Biochemist: The target is a HIT family protein from Campylobacterota.

Target sequence: MVMKIYQDEEFFMEIEPHEVPWVKIFTTKEYKELSDMPKEQRQRLWELYDIVEEEMRVYFQPDKINMASFGNMLPRVHIHVMARFKNDSYFPNPLWGEKTQESSLDLPSFELFYEHLTKQLNEVFAIRSQDTHV

Starting binder sequence: MKISVSPVTDEALEKVREALLEHFDGDESVVDRLMDEVDEMVEEVEKAVEDGEPPSKMARVVDPNGKRASAAVFFHKGEIHLNVLLR

Folding the sequences together gives this model.
């Protein structure tokens, strides 16, 4: 079951169920490549990314944030944002690689994190959407 | 830089305050604003634990030079935790 945590006119975000915190950011309009996006929308994409990255870093304190853009299976722009830990099942491999170890993660509630993230995103971007009605 | 504290004690909060002062170049106004938020968040989480539904709380500050810090307070494994990110 796909869980959508944020939606506006240009973007939506879904949780990828996993042992690590993992968010996907999609464009609402389908673009094949990142540079097919209007310049202003690409800038907003990085603003969304910055919020997700900071919130993951303060709450989960990962060893690293990974960001990836693929599209071989779903050929539309979407960005993966993943909090990585030295004791997750894949470190230092990417999450699409082979497991290296048994996970020994002990992470605080994902549900409470995503509730907070949704509220934060709506506060930031709902205000901006209203400001563009002139 | 990241700071992680559990349990949240007065001594631990003093150390967090010292780290914030160093990060913000001695700007007590910015540091006190975040520490006041942290104190409130700890009280809120403590009360919620007694009621059986502990939330997570987060706050942030930015100084005039664009330096910032964010804090998260949450309950995990029977203890209240404070995480701080200095940017």
């Amino acid at each position: 079951m796909v869980m959508k945590i944020y939606q506006d006119e240009e973007f939506f975000m879904e949780i990828e169920p996993h042992e690590v915190p993992w968010v996907k950011i999609f464009t609402t309009k389908e673009y094949k490549e990142l540079s097919d996006m209007p310049k202003e929308q690409r800038q907003r994409l990085w603003e969304l990314y910055d919020i997700v990255e900071e919130e993951m870093r303060v709450y989960f304190q990962p060893d690293k944030i990974n960001m990836a853009s693929f599209g071989n299976m779903l050929p539309r722009v979407h960005i993966h944002v993943m909090a990585r830990f030295k004791n997750d099942s894949y470190f230092p491999n990417p999450l699409w690689g082979e497991k290296t170890q048994e996970s020994s993660l002990d992470l605080p509630s994902f549900e409470l994190f995503y509730e907070h993230l949704t509220k934060q995103l709506n506060e930031v971007f709902a205000i901006r959407s209203q400001d563009t009605h002139v | 830089m990241k700071i992680s504290v559990s349990p949240v004690t007065d001594e631990a909060l003093e150390k967090v305050r010292e780290a914030l002062l160093e990060h913000f170049d001695g700007d007590e106004s910015v540091v006190d604003r975040l520490m006041d938020e942290v104190d409130e968040m700890v009280e809120e989480v403590e009360k919620a634990v007694e009621d059986g539904e502990p939330p997570s709380k987060m706050a942030r500050v930015v100084d005039p030079n664009g330096k910032r810090a964010s804090a998260a307070v949450f309950f995990h494994k029977g203890e209240i935790h404070l995480n701080v990110l200095l940017r």

Structural biologist: Every structure and binding outcome here is computed, and none has been measured.

Biochemist: The first candidate has glutamine in place of the binder's Ala71 and methionine in place of Lys77. What happens?

Structural biologist: Predicted binding is essentially unchanged, so the starting design remains the parent, the best so far on which edits are made. Position 71 only grazes the target's Val58 with either side chain. Methionine gives up the salt bridge from loop residue Lys77 to the target's Asp106, while the binder's Arg68 gains one to Glu54, which may compensate.

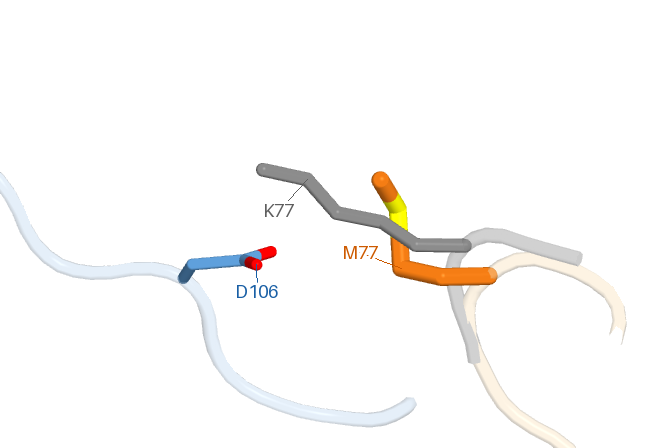
Methionine in place of Lys77 near Asp106, with the old side chain gray, the new one orange and target residues blue. Each close-up shows one of several predicted models, with close polar atoms joined by dashes; the text goes by what most predictions agree on, which may be fewer bonds.

Biochemist: What about phenylalanine in place of Lys2, with lysine in place of Leu85?

Structural biologist: That is expected to be a much weaker binder. Phe2, on the first strand, lies against the target's Arg57 and Gln61 but lacks lysine's hydrogen bonds to the backbone of Gln61 and Pro62. Lys85, on the fourth strand, gains a salt bridge to the target's Glu54, yet brings positive charge beside Arg57, where leucine simply packed. Either edit could be responsible.

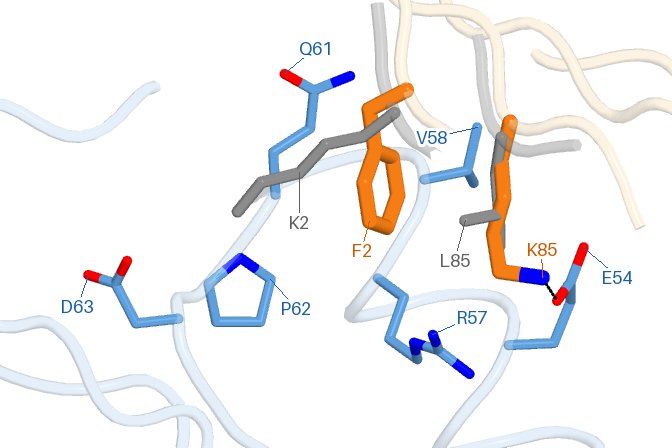
Lysine in place of Leu85 and phenylalanine in place of Lys2, with the target's Glu54, Arg57, Val58, Gln61 and Pro62.

Biochemist: And isoleucine in place of the binder's Pro54, plus methionine in place of Arg60?

Structural biologist: Predicted binding is far weaker. Ile54, in a loop, rests on the target's Leu112, which proline only brushed. On the second strand, however, Arg60's salt bridge to the target's Glu55 disappears, and methionine hardly reaches Glu54. Losing charge beside these acidic residues is a plausible cause, though the proline may matter too.

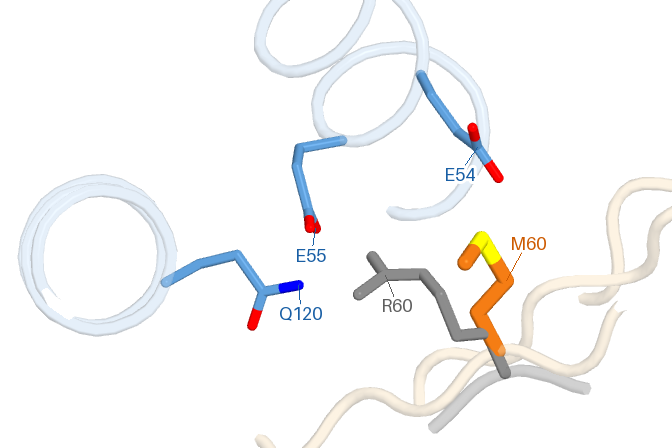
Methionine in place of Arg60, with the target's Glu54, Glu55 and Gln120.

Biochemist: How does tyrosine in place of Arg60 fare alongside asparagine in place of Ala72?

Structural biologist: The pair is expected to hurt badly. No reliable binding arrangement emerges, so I can't describe new contacts. Tyrosine cannot reproduce the salt bridge to the target's Glu55, and asparagine puts a polar group on the third strand where alanine sat against the target's Val58 and Tyr59. Both are possible causes.

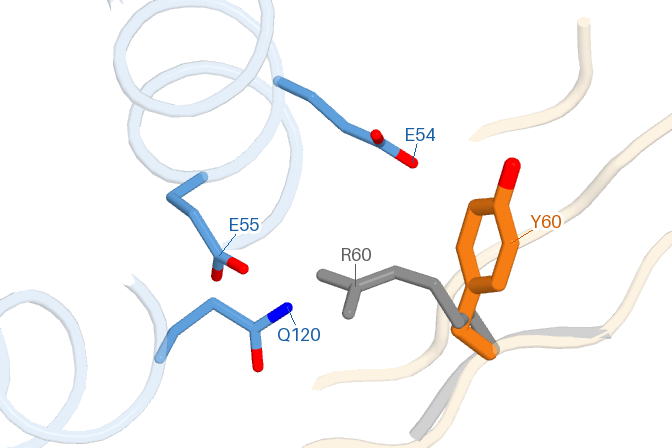
Tyrosine in place of Arg60, overlaid on the parent's pose, with the target's Glu54, Glu55 and Gln120.

Biochemist: Take tyrosine in place of Phe74 and arginine in place of Asn83.

Structural biologist: Predicted binding weakens sharply. Tyr74, on the third strand, keeps phenylalanine's contacts with the target's Tyr59 and Pro108. On the fourth strand, Asn83 hydrogen-bonds to the target backbone at Val58 and Tyr59, whereas arginine bonds at Tyr59 and Phe60. These modest differences don't explain so large a loss.

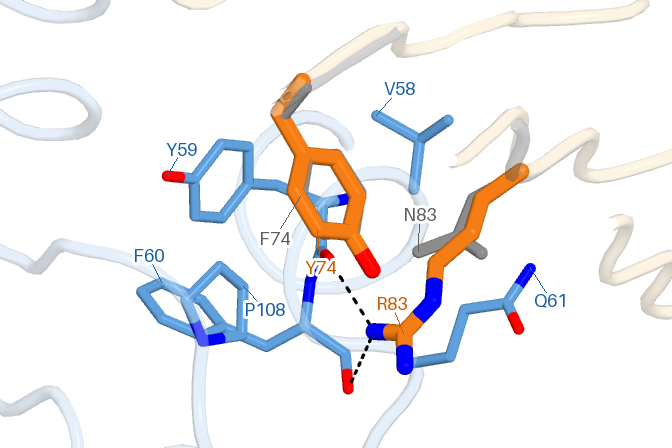
Arginine in place of Asn83 and tyrosine in place of Phe74, with the target's Val58, Tyr59, Phe60, Gln61 and Pro108.

Biochemist: What does phenylalanine in place of Arg60 do alone?

Structural biologist: It is expected to hurt. The salt bridge to the target's Glu55 goes, and the binder shifts, with the ring settling against Lys119, Gln120 and Glu123. Some new contacts form, but the binder's Lys2 loses its hold on Gln61 and Pro62. I infer that positive charge at position 60 helps keep the binder in register.

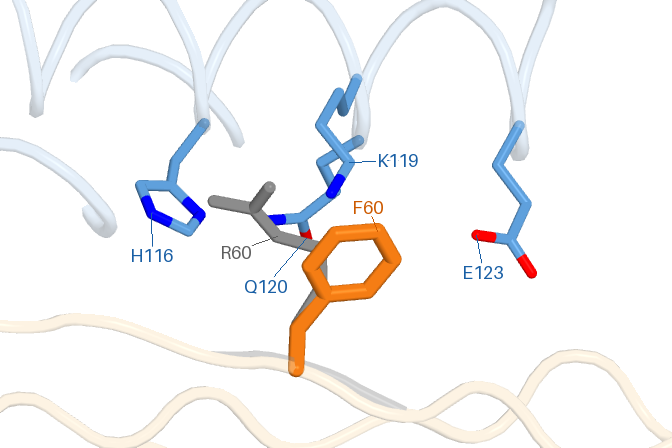
Phenylalanine in place of Arg60, with the parent overlaid on the new pose, near the target's Lys119, Gln120 and Glu123.

Biochemist: Next is glycine in place of Ala72, with valine in place of Arg87.

Structural biologist: This candidate is expected to be a weaker binder. Without alanine's methyl group, position 72 leaves the target's Tyr59 and scarcely meets Val58. Valine at the binder's C-terminus finds no lasting contact, losing arginine's salt bridge to the target's Glu54, although it also removes a like charge near Arg57. Either lost interaction could account for the drop.

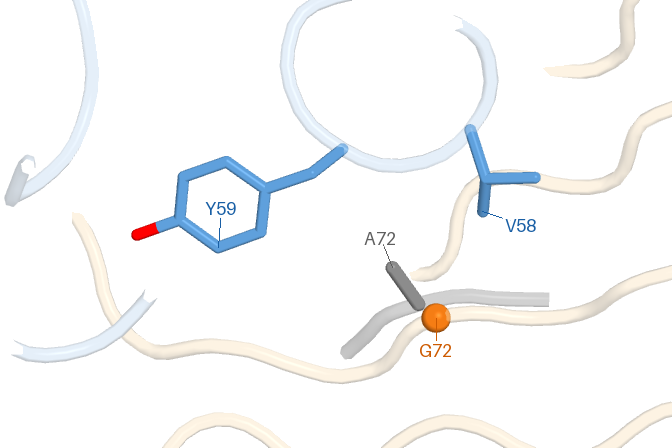
Glycine in place of Ala72, with the target's Val58 and Tyr59.

Biochemist: And histidine in place of Arg87 by itself?

Structural biologist: Predicted binding stays about level, and the parent is retained. Histidine lies against the target's Glu54 and hydrogen-bonds to it. That contact, with less repulsion from Arg57, may make up for the missing salt bridge.

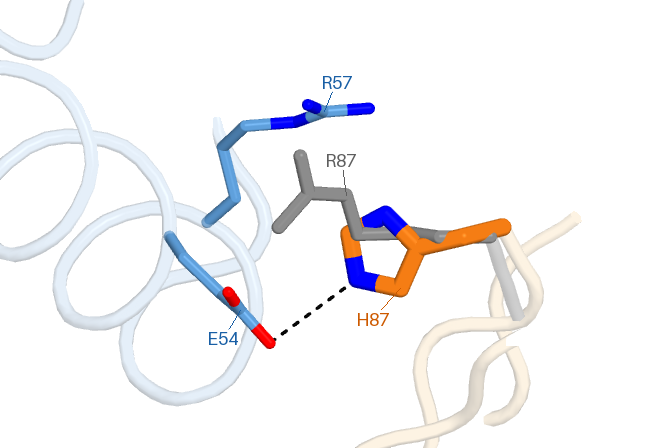
Histidine in place of Arg87, with the target's Glu54 and Arg57.

Biochemist: What comes of lysine in place of Arg60 and asparagine in place of Lys77?

Structural biologist: Predicted binding is stronger, and this candidate becomes the parent. Lys60 keeps the positive charge but pairs with the target's Glu54 instead of Glu55. Asn77 exchanges the salt bridge to the target's Asp106 for a hydrogen bond. Both positions still offer a suitable partner to an acidic side chain, and I can't assign the gain to either alone.

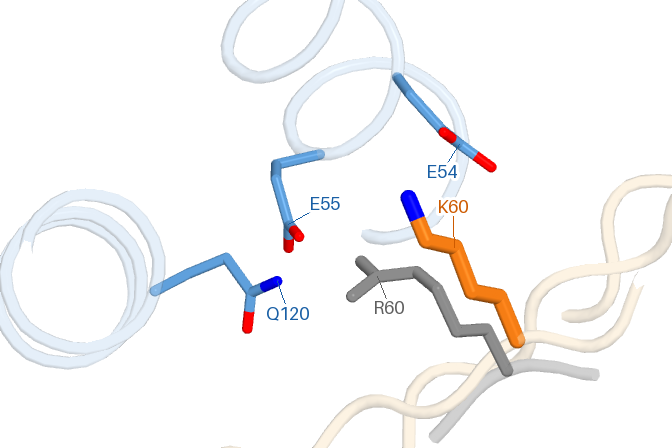
Lysine in place of Arg60, with the target's Glu54, Glu55 and Gln120.

Biochemist: How about tyrosine in place of Lys2?

Structural biologist: This edit is expected to help, and it is carried forward. Lysine's hydrogen bond to the target's Gln61 backbone goes, but tyrosine keeps one to the Pro62 backbone and spreads across Arg57, Gln61 and Pro62. A broad ring with a polar tip seems to suit this edge. The earlier phenylalanine lacked that hydrogen bond, though its accompanying edit prevents a clean comparison.

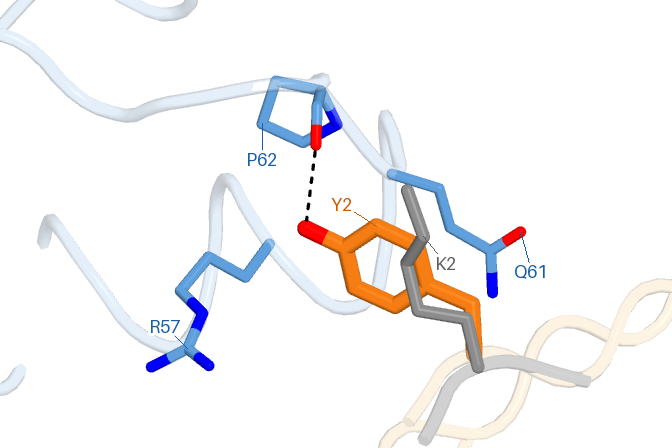
Tyrosine in place of Lys2, with the target's Arg57, Gln61 and Pro62.

Biochemist: Then proline in place of Tyr2, with tyrosine in place of Phe74?

Structural biologist: Together they are expected to hurt. Proline only skims the target's Gln61, giving up the ring's packing and hydrogen bond, and the binder's Val84 loses its backbone hydrogen bond to Gln61. Tyr74 again preserves the contacts with Tyr59 and Pro108. The visible losses point toward proline, but the added hydroxyl at 74 isn't cleared.

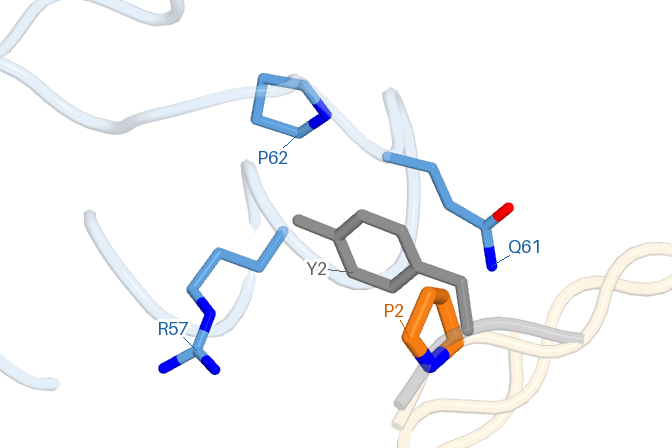
Proline in place of Tyr2, with the target's Arg57, Gln61 and Pro62.

Biochemist: Consider valine in place of Ser56 and valine in place of Ser70.

Structural biologist: The result is expected to be a stronger binder, so both edits enter the parent. In the loop, Ser56 touched the target's Tyr59, while valine also reaches Leu112 and His116. On the third strand, Val70 adds the target's Glu54 to its contact with Val58. The binder's Met58 also gains packing against Glu55 and Val58. Better coverage of nonpolar surface probably outweighs the losses, which include the contact between the binder's Ala72 and Tyr59 and the backbone hydrogen bond from Val84 to Gln61.

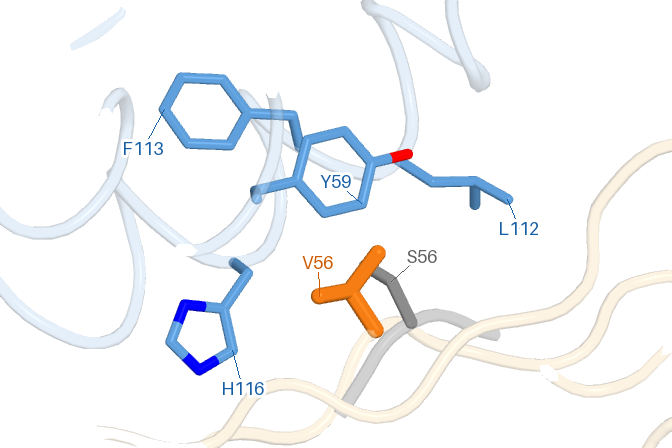
Valine in place of Ser56, with the target's Tyr59, Leu112, Phe113 and His116.

Biochemist: What follows from tryptophan in place of Ala72 and valine in place of His76?

Structural biologist: Predicted binding is much weaker, and the binder has no dependable placement on the target. In the parent, Ala72 sits against the target's Val58, while His76, on the same strand, hydrogen-bonds to Asp106 and touches Pro108. Tryptophan may be too bulky, and valine's side chain cannot make that hydrogen bond.

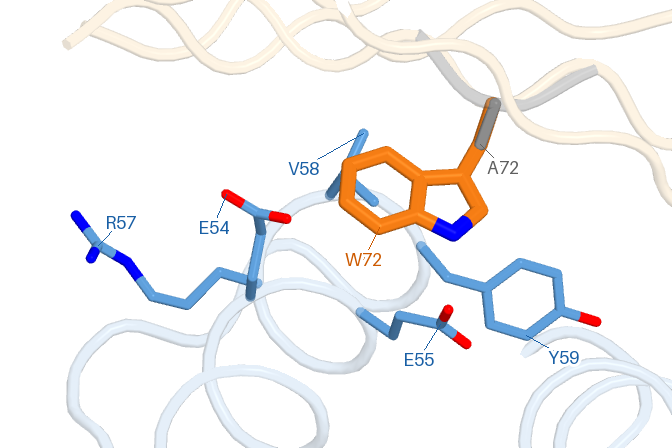
Tryptophan in place of Ala72, overlaid on the parent's pose, with the target's Glu55, Val58 and Tyr59.

Biochemist: And phenylalanine in place of Ala72, with nothing else changed?

Structural biologist: It is expected to hurt. The ring reaches the target's Glu55, Tyr59 and His116 as well as Val58. Meanwhile the binder's Val56 loses Tyr59, and its Met58 loses Val58 and Phe113. The larger side chain appears to displace its neighbours, so more contact at one position need not improve the whole interface.

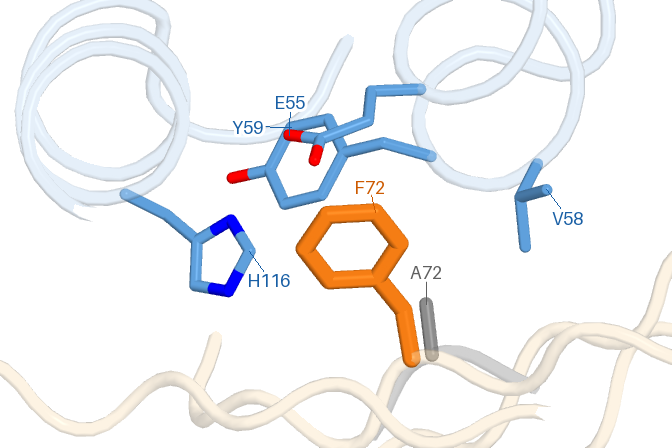
Phenylalanine in place of Ala72, with the target's Glu55, Val58, Tyr59 and His116.

Biochemist: What about histidine in place of Tyr2 and isoleucine in place of Phe74?

Structural biologist: This is expected to be a weaker binder. Histidine retains the target's Arg57 but loses Gln61 and Pro62, including the hydrogen bond. Ile74 still meets the target's Tyr59 and Pro108, while the binder's Met58 slips off Phe113. Histidine's shorter reach could explain the result, despite some gains elsewhere, but isoleucine may contribute.

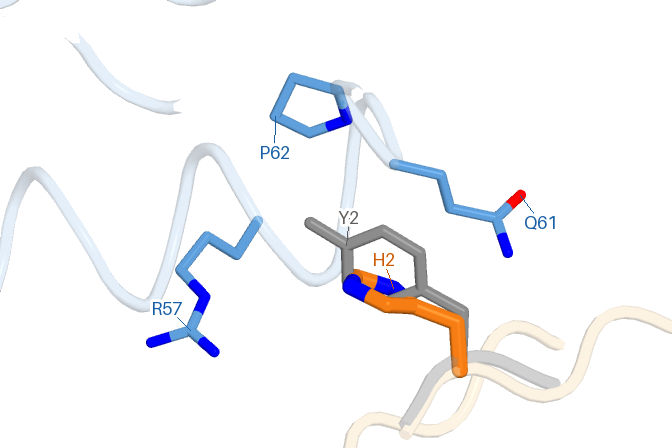
Histidine in place of Tyr2, with the target's Arg57, Gln61 and Pro62.

Biochemist: And methionine in place of Ala72, with proline in place of Asn83?

Structural biologist: Predicted binding is weaker. Met72 reaches the same target residues as phenylalanine did, and the binder's Val56 and Met58 lose the same contacts. Pro83 stays against the target's Val58 and Gln61 but cannot donate asparagine's hydrogen bonds to the backbone of Val58 and Tyr59. Both crowding and lost hydrogen bonds may count.

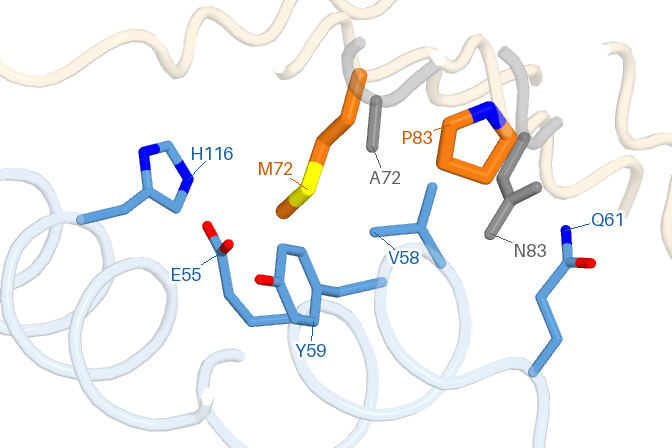
Proline in place of Asn83 and methionine in place of Ala72, with the target's Glu55, Val58, Tyr59, Gln61 and His116.

Biochemist: Which design is best overall?

Structural biologist: The parent carrying Tyr2, Val56, Lys60, Val70 and Asn77. Its predicted binding is far stronger than the starting design's, and its interface is modelled with confidence.

Final binder sequence: MYISVSPVTDEALEKVREALLEHFDGDESVVDRLMDEVDEMVEEVEKAVEDGEPPVKMAKVVDPNGKRAVAAVFFHNGEIHLNVLLR

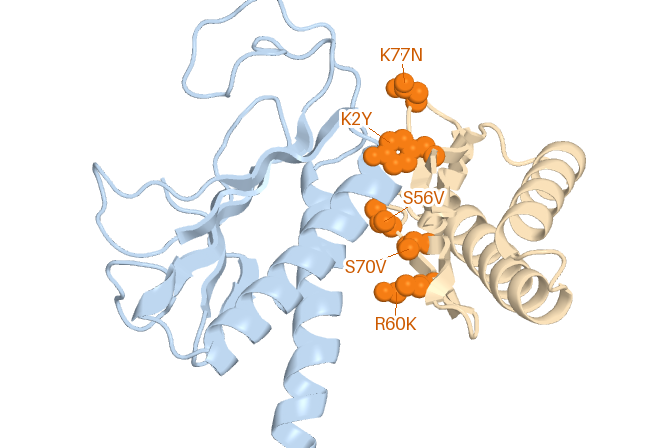
The final complex, with the target pale blue, the binder pale orange and side chains that differ from the start as orange spheres.

Biochemist: What does this target want from a binder?

Structural biologist: The predictions favor compact nonpolar packing on the target's Val58, Tyr59, Leu112, Phe113 and His116, supplied by the binder's Val56, Met58, Val70 and Ala72. Phe74 and Leu85 extend that packing toward the target's Pro108 and Arg57.

Around this patch, they favor tyrosine at binder position 2 against the target's Gln61 and Pro62, and positive charge at 60 facing Glu54 or Glu55. The best design also keeps hydrogen bonds from its Ile3 backbone to Gln61, from Asn83 to the target backbone, and from His76 and Asn77 to Asp106. Position 87 accepts arginine or histidine beside Glu54.

They argue against bulk at 72 and uncharged hydrophobic or aromatic residues at 60. More tentatively, since these edits came in pairs, they also disfavor glycine or asparagine at 72, proline or histidine at 2, lysine at 85, and replacing Phe74, His76 or Asn83.